Side-chain preferences at the interface of a nanobody and a Frankia PAS domain protein

A helical tyrosine, approached by all three binding loops of the starting nanobody, distinguished the site examined on a PAS domain-containing protein from an unclassified Frankia. All structures were computer models, and every effect on binding was predicted by evaluating them rather than measured.

The target sequence, possibly one domain of the protein, was: MEPFTVVVADTEGVVRSWDTEAESLFGHPANKIVGSTLDVIIPEAYREAHWTAFRALMSGATADEPSERGAVVLPVQCHDGSLRPTGVRLMLLRDPWGRPVGAAAVFTSPDAAPEGAEPLPEL

The starting nanobody sequence was: QVQLQESGGGLVQAGGSLRLSCAASGSNSFVIETGWYRQAPGKQRELLASIALYGVKDYADSVKDRFTISRDNAKNTVYLQINSLKPEDTAVYYCNSERLSRSGTVYDYWGQGTQVTVSS

A model of the two together, with the target as the first chain:
């Protein structure tokens, strides 16, 4: 099985979970990135759009479940500043009463697609 | 190199509708935002609608109740549905795609435009 990682952020976009596979894929040490916002992995050109969408999601302004939209390829900014194309599936995290409490993203290599699968859309 | 091709314009009677398409080809980049603009003769180009990362949409107040932007990622195409057209909507309609290259540079790409003419 190809490696994957699950990254968790709270309602403010602060990273709460960053495992050894995330360290290997993106180069950010956990002791530096946990407690930081997602800005450290989002290319500068994407940040305004990302935070607009993230805040709308956390506030309940959209009815769409992000996990229903499927996976996309996004650039992840690595610790060295390079952009790593990465397959991403986003999941909204909810408490037992359905209120948003954060988001989880599953990251994997775009090359991890099963044989014969359609390429992931970029964006 | 990215090329954008608009289509779907034409002559339409007031009250009618058109669906404009902006198809992208030659992409080796990441979309930041795609927008629809229009420019009437003698006027400045105006932003009508945009669709950004994660599908976040924005509309100019003048069109928000009549125009709808959407995206089909599988076809690499962005649409603008323009309803309840008025003679004042007559213009050349352009799409713009702001993109992040694999090397980290941001580029803007423009299509050639498609004419929309609304008769009274």
């Amino acid at each position: 099985m190809e490696p994957f990682t699950v990254v968790v952020a709270d309602t403010e976009g602060v990273v709460r979970s960053w495992d050894t596979e995330a360290e290997s894929l993106f180069g950010h040490p956990a002791n530096k990135i946990v407690g930081s916002t997602l800005d450290v992995i989002i290319p500068e050109a994407y940040r305004e759009a990302h935070w607009t969408a993230f805040r709308a999601l956390m506030s309940g302004a959209t009815a769409d479940e992000p996990s229903e939209r499927g996976a996309v390829v996004l650039p992840v900014q690595c610790h060295d500043g390079s952009l790593r194309p990465t397959g991403v599936r986003l999941m909204l995290l909810r408490d037992p009463w359905g209120r948003p409490v954060g988001a989880a993203a599953v990251f994997t290599s775009p090359d991890a697609a099963p044989e014969g699968a359609e390429p992931l859309p970029e964006l | 190199q990215v090329q954008l091709q608009e289509s779907g314009g034409g002559l339409v009677q007031a009250g009618g509708s058109l669906r404009l398409s902006c198809a992208a080809s030659g992409s080796n980049s990441f979309v930041i935002e795609t927008g629809w603009y229009r420019q009437a003769p003698g006027k400045q180009r105006e932003l009508l609608a945009s669709i950004a990362l994660y599908g976040v949409k924005d509309y100019a107040d003048s069109v928000k109740d009549r125009f709808t932007i959407s995206r089909d990622n599988a076809k690499n195409t962005v649409y603008l549905q323009i309803n309840s057209l008025k003679p004042e909507d007559t213009a050349v309609y352009y799409c713009n795609s702001e993109r992040l290259s694999r090397s980290g540079t941001v580029y803007d790409y423009w299509g050639q435009g498609t004419q929309v003419t609304v008769s009274s």

Residues were numbered sequentially along each chain, without an antibody numbering scheme. The target's tyrosine, Y46, met binder residues F30, V31 and I32 in CDR1, L53 in CDR2 and L100 in CDR3. Further along the helix, target H50 and A53 lay against CDR2, while the target's tail, P121 to L123, touched both loop and framework residues. Each variant was built on, and compared with, the best design so far, termed the template.

In the computational screen, F30Y/V106I was predicted to strengthen binding. In CDR1, F30 had rested against target Y46, L74, P75 and P85, and tyrosine preserved these contacts while also reaching V73. Position 106 in CDR3 only grazed target A45 as either valine or isoleucine. Elsewhere, binder Y54 and V56 gained target L57 and binder A24 gained L123, although L100 lost target P43. Broader nonpolar packing plausibly explained the gain, but neither substitution was tested alone. Both entered the template.

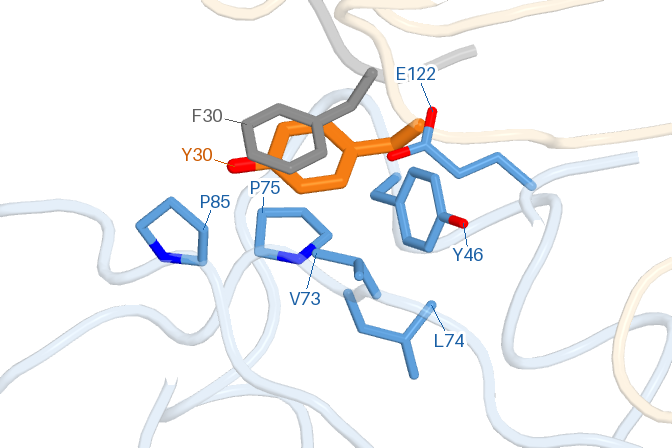
F30Y is shown beside target Y46, V73, L74, P75 and P85, with the old side chain in gray, the new one in orange and target residues in blue. Dashes in these pictures mark polar contacts in a single prediction; the text counts only contacts that most of the models share.

G55R/L100F would, on this prediction, make binding much weaker. In the template, G55 of CDR2 lay at the edge of target A63, D64 and R69, and L100 leaned on target Y46. The variant could not be placed reliably on the target. Both substitutions added bulk, so crowding was possible at either position, and neither was kept.

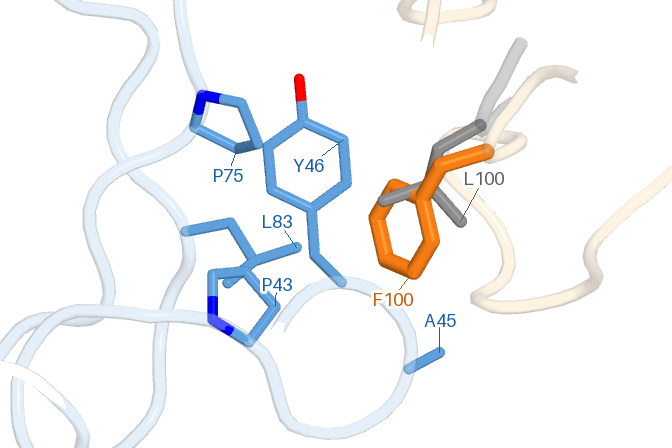
L100F is shown with target P43, A45, Y46, P75 and L83.

Relative to the template, S97T/R99T in CDR3 seemed to disfavor complex formation in the model. R99 had formed a hydrogen bond to the backbone of target E122, and S97 had brushed L123, whereas neither threonine held a consistent contact. The backbone hydrogen bond from binder V31 to target Y46 also disappeared, as did the contact of Y30 with target P85, although I106 settled against target A45. Threonine was probably too short to replace arginine at the tail, but its effect could not be separated from that of S97T. The pair was discarded.

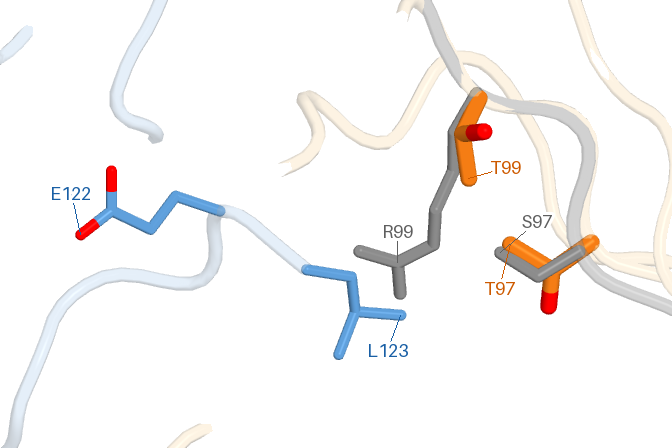
S97T and R99T are shown with target E122 and L123.

The binder bearing Y30V/L53F was predicted to engage the target far less tightly than the template. Y30 had spanned target Y46, V73, L74, P75 and P85, and L53 had fitted against target Y46 and A49. No dependable arrangement emerged for the variant. Valine may have covered too little of the first patch, or phenylalanine may have crowded the helix, and the template stood.

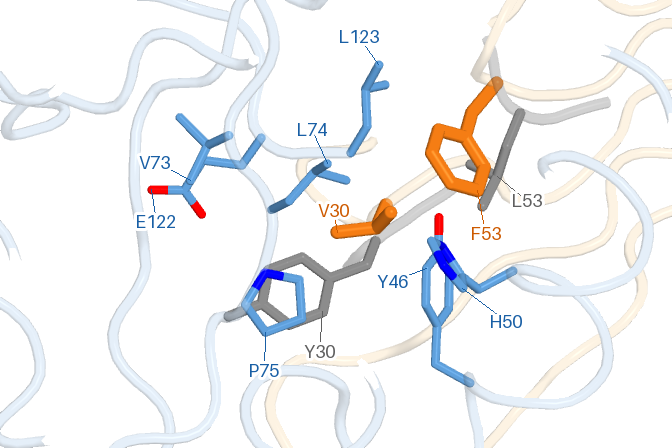
Y30V and L53F are shown among target residues including Y46, H50, V73, L74 and P75.

Following R99L, the target was expected to be bound less well than by the template. Leucine, whose side chain cannot donate a hydrogen bond, lost the link to the backbone of target E122 and found no stable partner. The binder shifted, with Y30 leaving target Y46 and V73 for L123, and K57 meeting target T62. This single substitution, also rejected, suggested that the long, polar arginine helped to position the nanobody, in agreement with the threonine variant.

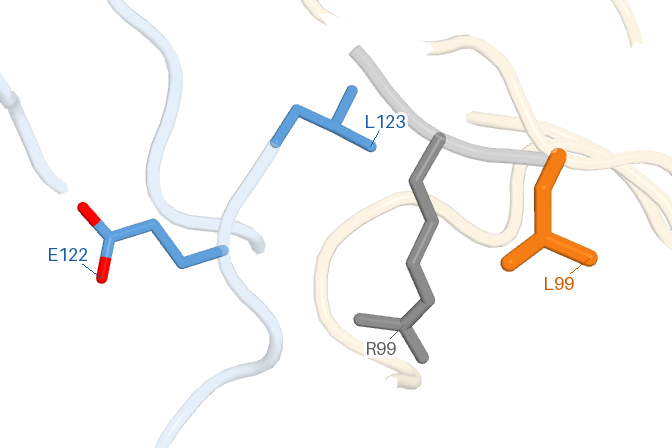
R99L is shown with target E122 and L123.

The screen predicted stronger binding for S27N/V31I in CDR1. Asparagine retained the hydrogen bond that serine had made to target E122. Isoleucine kept the backbone hydrogen bond to target Y46 and the packing against E122 and L123, and additionally reached P121. A slightly larger branched side chain may have fitted the tail more fully without disturbing the backbone, although a contribution from N27 could not be excluded. Both substitutions were carried forward.

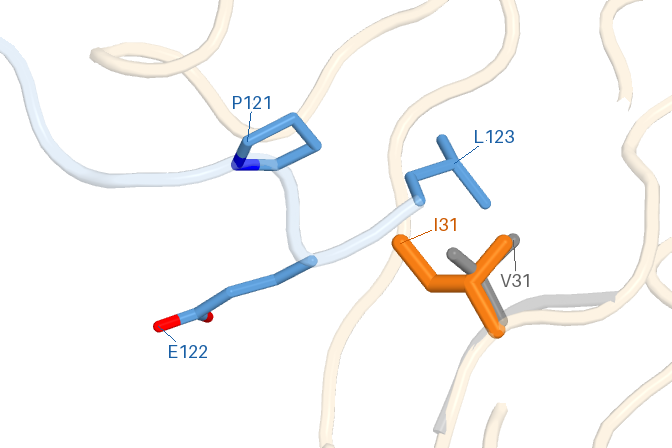
V31I is shown with target P121, E122 and L123.

G104L in CDR3 would, according to the model, make binding stronger. Glycine had made only glancing contact with target A45, whereas leucine lay against target L83. A backbone hydrogen bond between binder G55 and target D64 was lost. The pairing of leucines presumably buried enough nonpolar surface to outweigh that loss, and L104 joined the template.

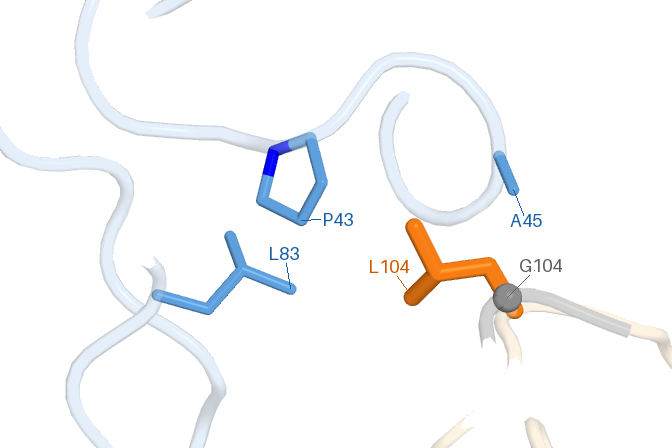
G104L is shown with target P43, A45 and L83.

Compared with this template, S29F/L100I appeared in the calculation to disfavor complex formation strongly. Position 29 in CDR1 remained marginal, with phenylalanine merely skimming target E122 and L123. Isoleucine at 100 kept target Y46 and added A45, but binder I32 lost Y46 and N27 lost target E122. Branching close to the backbone at 100 may have disturbed the packing around the tyrosine, though these modest changes did not fully explain so large a decline. Neither substitution was retained.

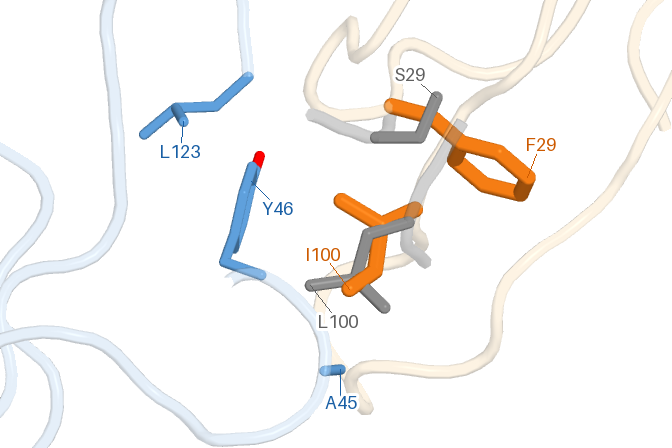
S29F and L100I are shown with target A45, Y46 and L123.

The binder carrying Y54Q in CDR2 was computed to hold the target much less tightly than the template. Y54 had hydrogen-bonded to target H50 and packed against H50, A53, L57 and L90. With glutamine, the model settled on no convincing complex, and the variant was set aside. Glutamine can form hydrogen bonds but lacks a broad, flat face, which suggested that this largely nonpolar patch needed the ring.

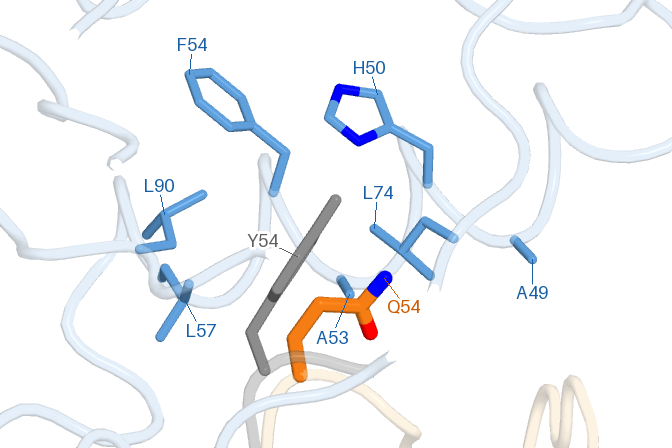
Y54Q is laid onto the template's pose, beside target residues including H50, A53, L57 and L90.

After N27M/Y54S, the target was predicted to be bound far worse than by the template. N27 had rested on target E122 and Y54 had covered the patch around target H50, but the variant's placement was too uncertain to assign new contacts. The result was consistent with a need for the ring at 54, which serine also lacks, and left the effect of methionine unresolved. The template was unchanged.

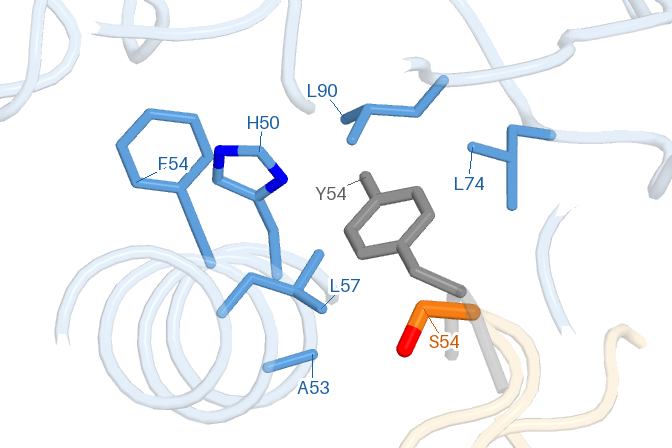
Y54S is laid onto the template's pose, near target H50, A53, F54, L57, L74 and L90.

In the screen, Y54F/L100I was predicted to weaken binding. Phenylalanine lost the hydrogen bond to target H50 but still packed against H50, A53 and L90, exchanging L57 for the target's own F54. I100 again touched target A45 and Y46. Binder L53 gained target H50, and G55 recovered its backbone bond to target D64. Either the missing hydroxyl or the altered shape at 100 could have outweighed these gains, and the pair was not adopted.

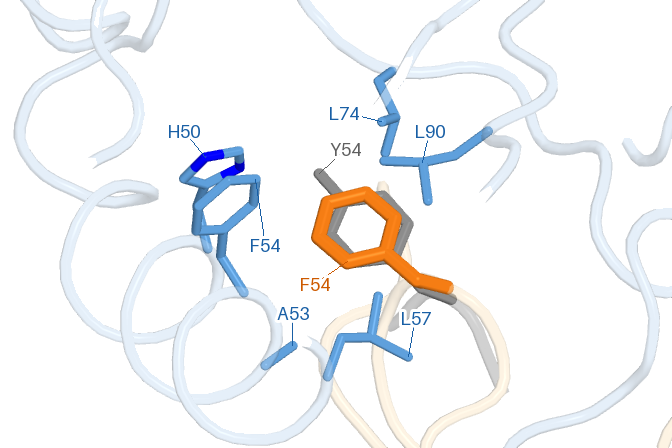
Y54F is shown with target H50, A53, F54, L57, L74 and L90.

On the model's prediction, I31T/V56K would make binding much weaker. I31 had supplied a backbone hydrogen bond to target Y46 and side-chain contact with L123, while V56 in CDR2 had covered target A53 and L57. The variant yielded no trustworthy binding geometry and was dropped. Each substitution put a polar or charged group where nonpolar surfaces had met, so either might have made burial more costly.

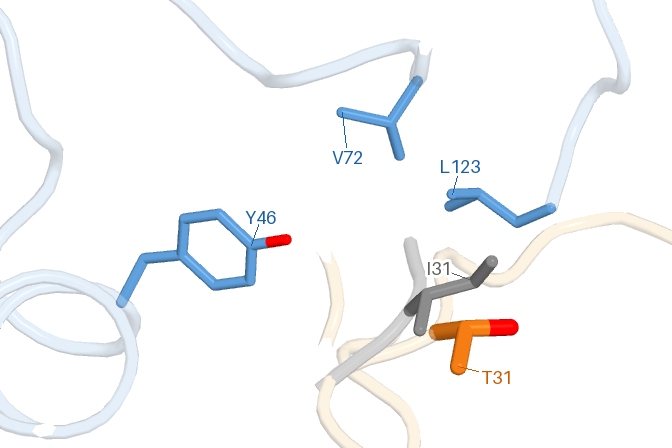
I31T is laid onto the template's pose, beside target Y46, V72 and L123.

Relative to the template, N27Y/Y54I seemed to disfavor the modelled complex greatly. The substitutions replaced the asparagine beside target E122 and the tyrosine against target H50, A53, L57 and L90, and the binder could no longer be positioned with confidence. Isoleucine is hydrophobic but branched, hinting that nonpolar character alone did not suffice at 54, although the bulky Y27 might also have been responsible. Neither was carried forward.

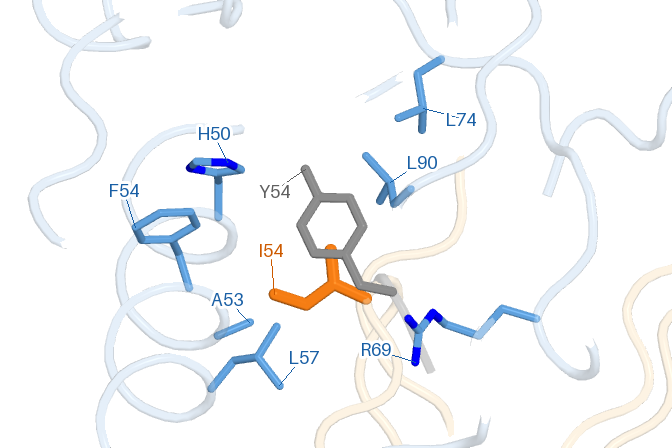
Y54I is shown among target residues including H50, A53, L57 and L90.

The binder bearing N27R/Y30L was expected to engage the target less tightly than the template. Despite its positive charge, R27 formed no lasting contact with target E122, which N27 had touched. L30 kept target L74 and reached L123 but gave up Y46, V73 and P75. The binder moved, and I31 lost both its backbone bond to target Y46 and its contact with L123, while binder R102 gained L123. As with Y30V, an aliphatic residue seemed a poor replacement for the ring, although neither change at 30 was isolated. The template was retained.

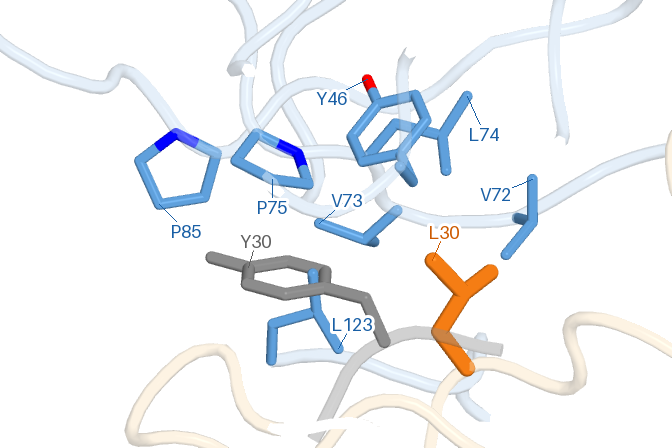
Y30L is shown among target residues including Y46, V73, L74, P75 and L123.

Following L100F/L104G, the target was predicted to be bound much less well than by the template. Phenylalanine extended beyond target Y46 to P43, A45 and P75, while the return to glycine removed the contact with target L83. The binder changed position, separating Y30 from target Y46 and I31 from target L123. Reversing the favorable G104L probably explained part of the decline, and the larger F100 may have displaced CDR1 even as it made contacts of its own. The variant was rejected.

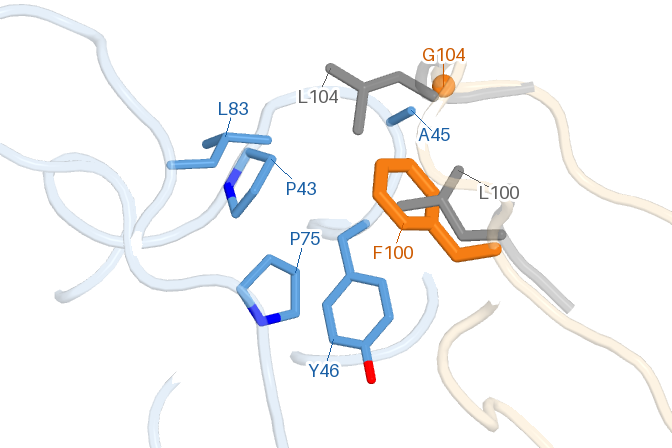
L100F and L104G are shown with target P43, A45, Y46, P75 and L83.

The screen predicted that L100S would weaken binding greatly. Serine replaced leucine's packing against target Y46 with a hydrogen bond to the same residue. In the shifted complex, binder L53 gained target H50 and L74, but I31 lost its backbone bond to Y46, I32 lost target A49 and N27 lost target E122. A new polar bond apparently could not replace the nonpolar support of leucine, and L100 was kept.

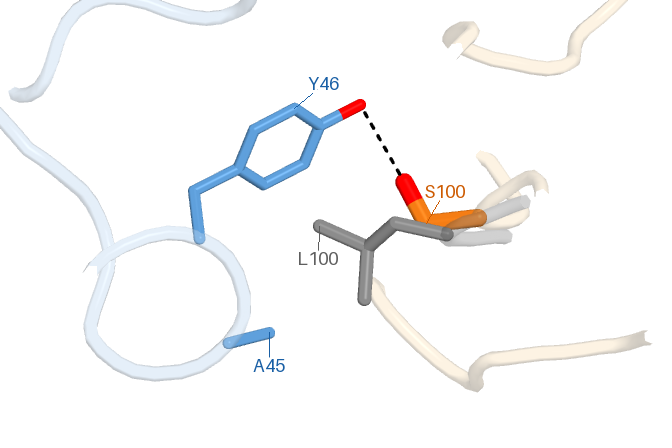
L100S is shown with target A45 and Y46.

Y54F alone would, on this prediction, leave binding about the same. Phenylalanine lost the hydrogen bond to target H50 but preserved the packing against H50, A53, L57 and L90. The ring therefore appeared to matter more than the hydroxyl, and L100I became the likelier cause of the decline with Y54F/L100I. In the absence of a gain, the template kept Y54.

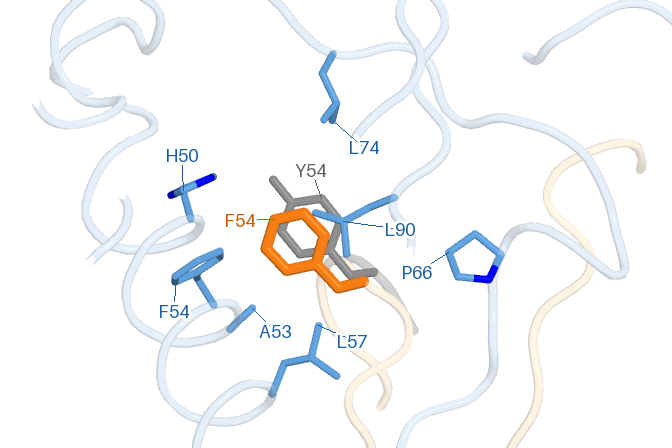
Y54F is shown among target residues including H50, A53, L57, P66 and L90.

The best design overall carried S27N/F30Y/V31I/G104L/V106I. It was predicted to bind far better than the starting nanobody, with moderate confidence in the modelled interface. Its sequence was: QVQLQESGGGLVQAGGSLRLSCAASGNNSYIIETGWYRQAPGKQRELLASIALYGVKDYADSVKDRFTISRDNAKNTVYLQINSLKPEDTAVYYCNSERLSRSLTIYDYWGQGTQVTVSS

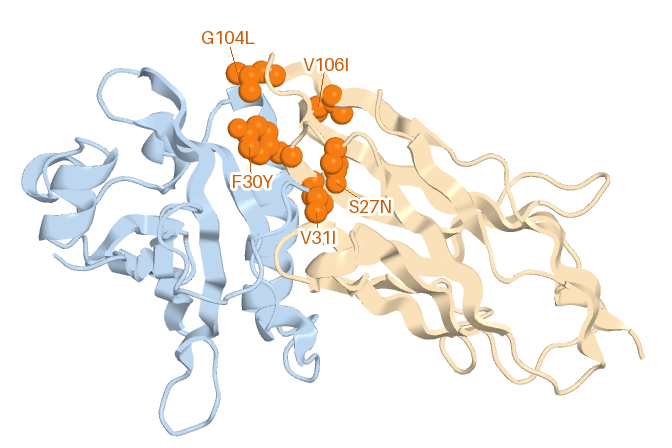
The whole final complex is shown with the target in pale blue, the binder in pale orange and the side chains that differ from the start as orange spheres.

Taken together, the predictions favored a binder that enclosed target Y46 in closely fitting, largely nonpolar side chains. These were an aromatic residue at 30 extending over target V73 to P75, an isoleucine at 31 that bonded to Y46 through its backbone and touched the tail, the aliphatic I32 and L53, and a leucine at 100. Further along the helix, they favored an aromatic ring at 54, either tyrosine or phenylalanine, against target H50, A53, L57 and L90, with binder V56 alongside. Leucine at 104 added a useful contact with target L83, and N27 lay against target E122. Arginine was preferred at 99, although its bond to the tail was not among the contacts of the final model.

The predictions argued against removing the ring at 54, placing serine or probably isoleucine at 100, and exchanging R99 for leucine. On the weaker evidence of paired substitutions, they also disfavored aliphatic residues at 30, polar or charged residues at 31 and 56, and extra bulk at 29, 53, 55 and 100. New contacts tended to help only when the existing arrangement around target Y46 was preserved.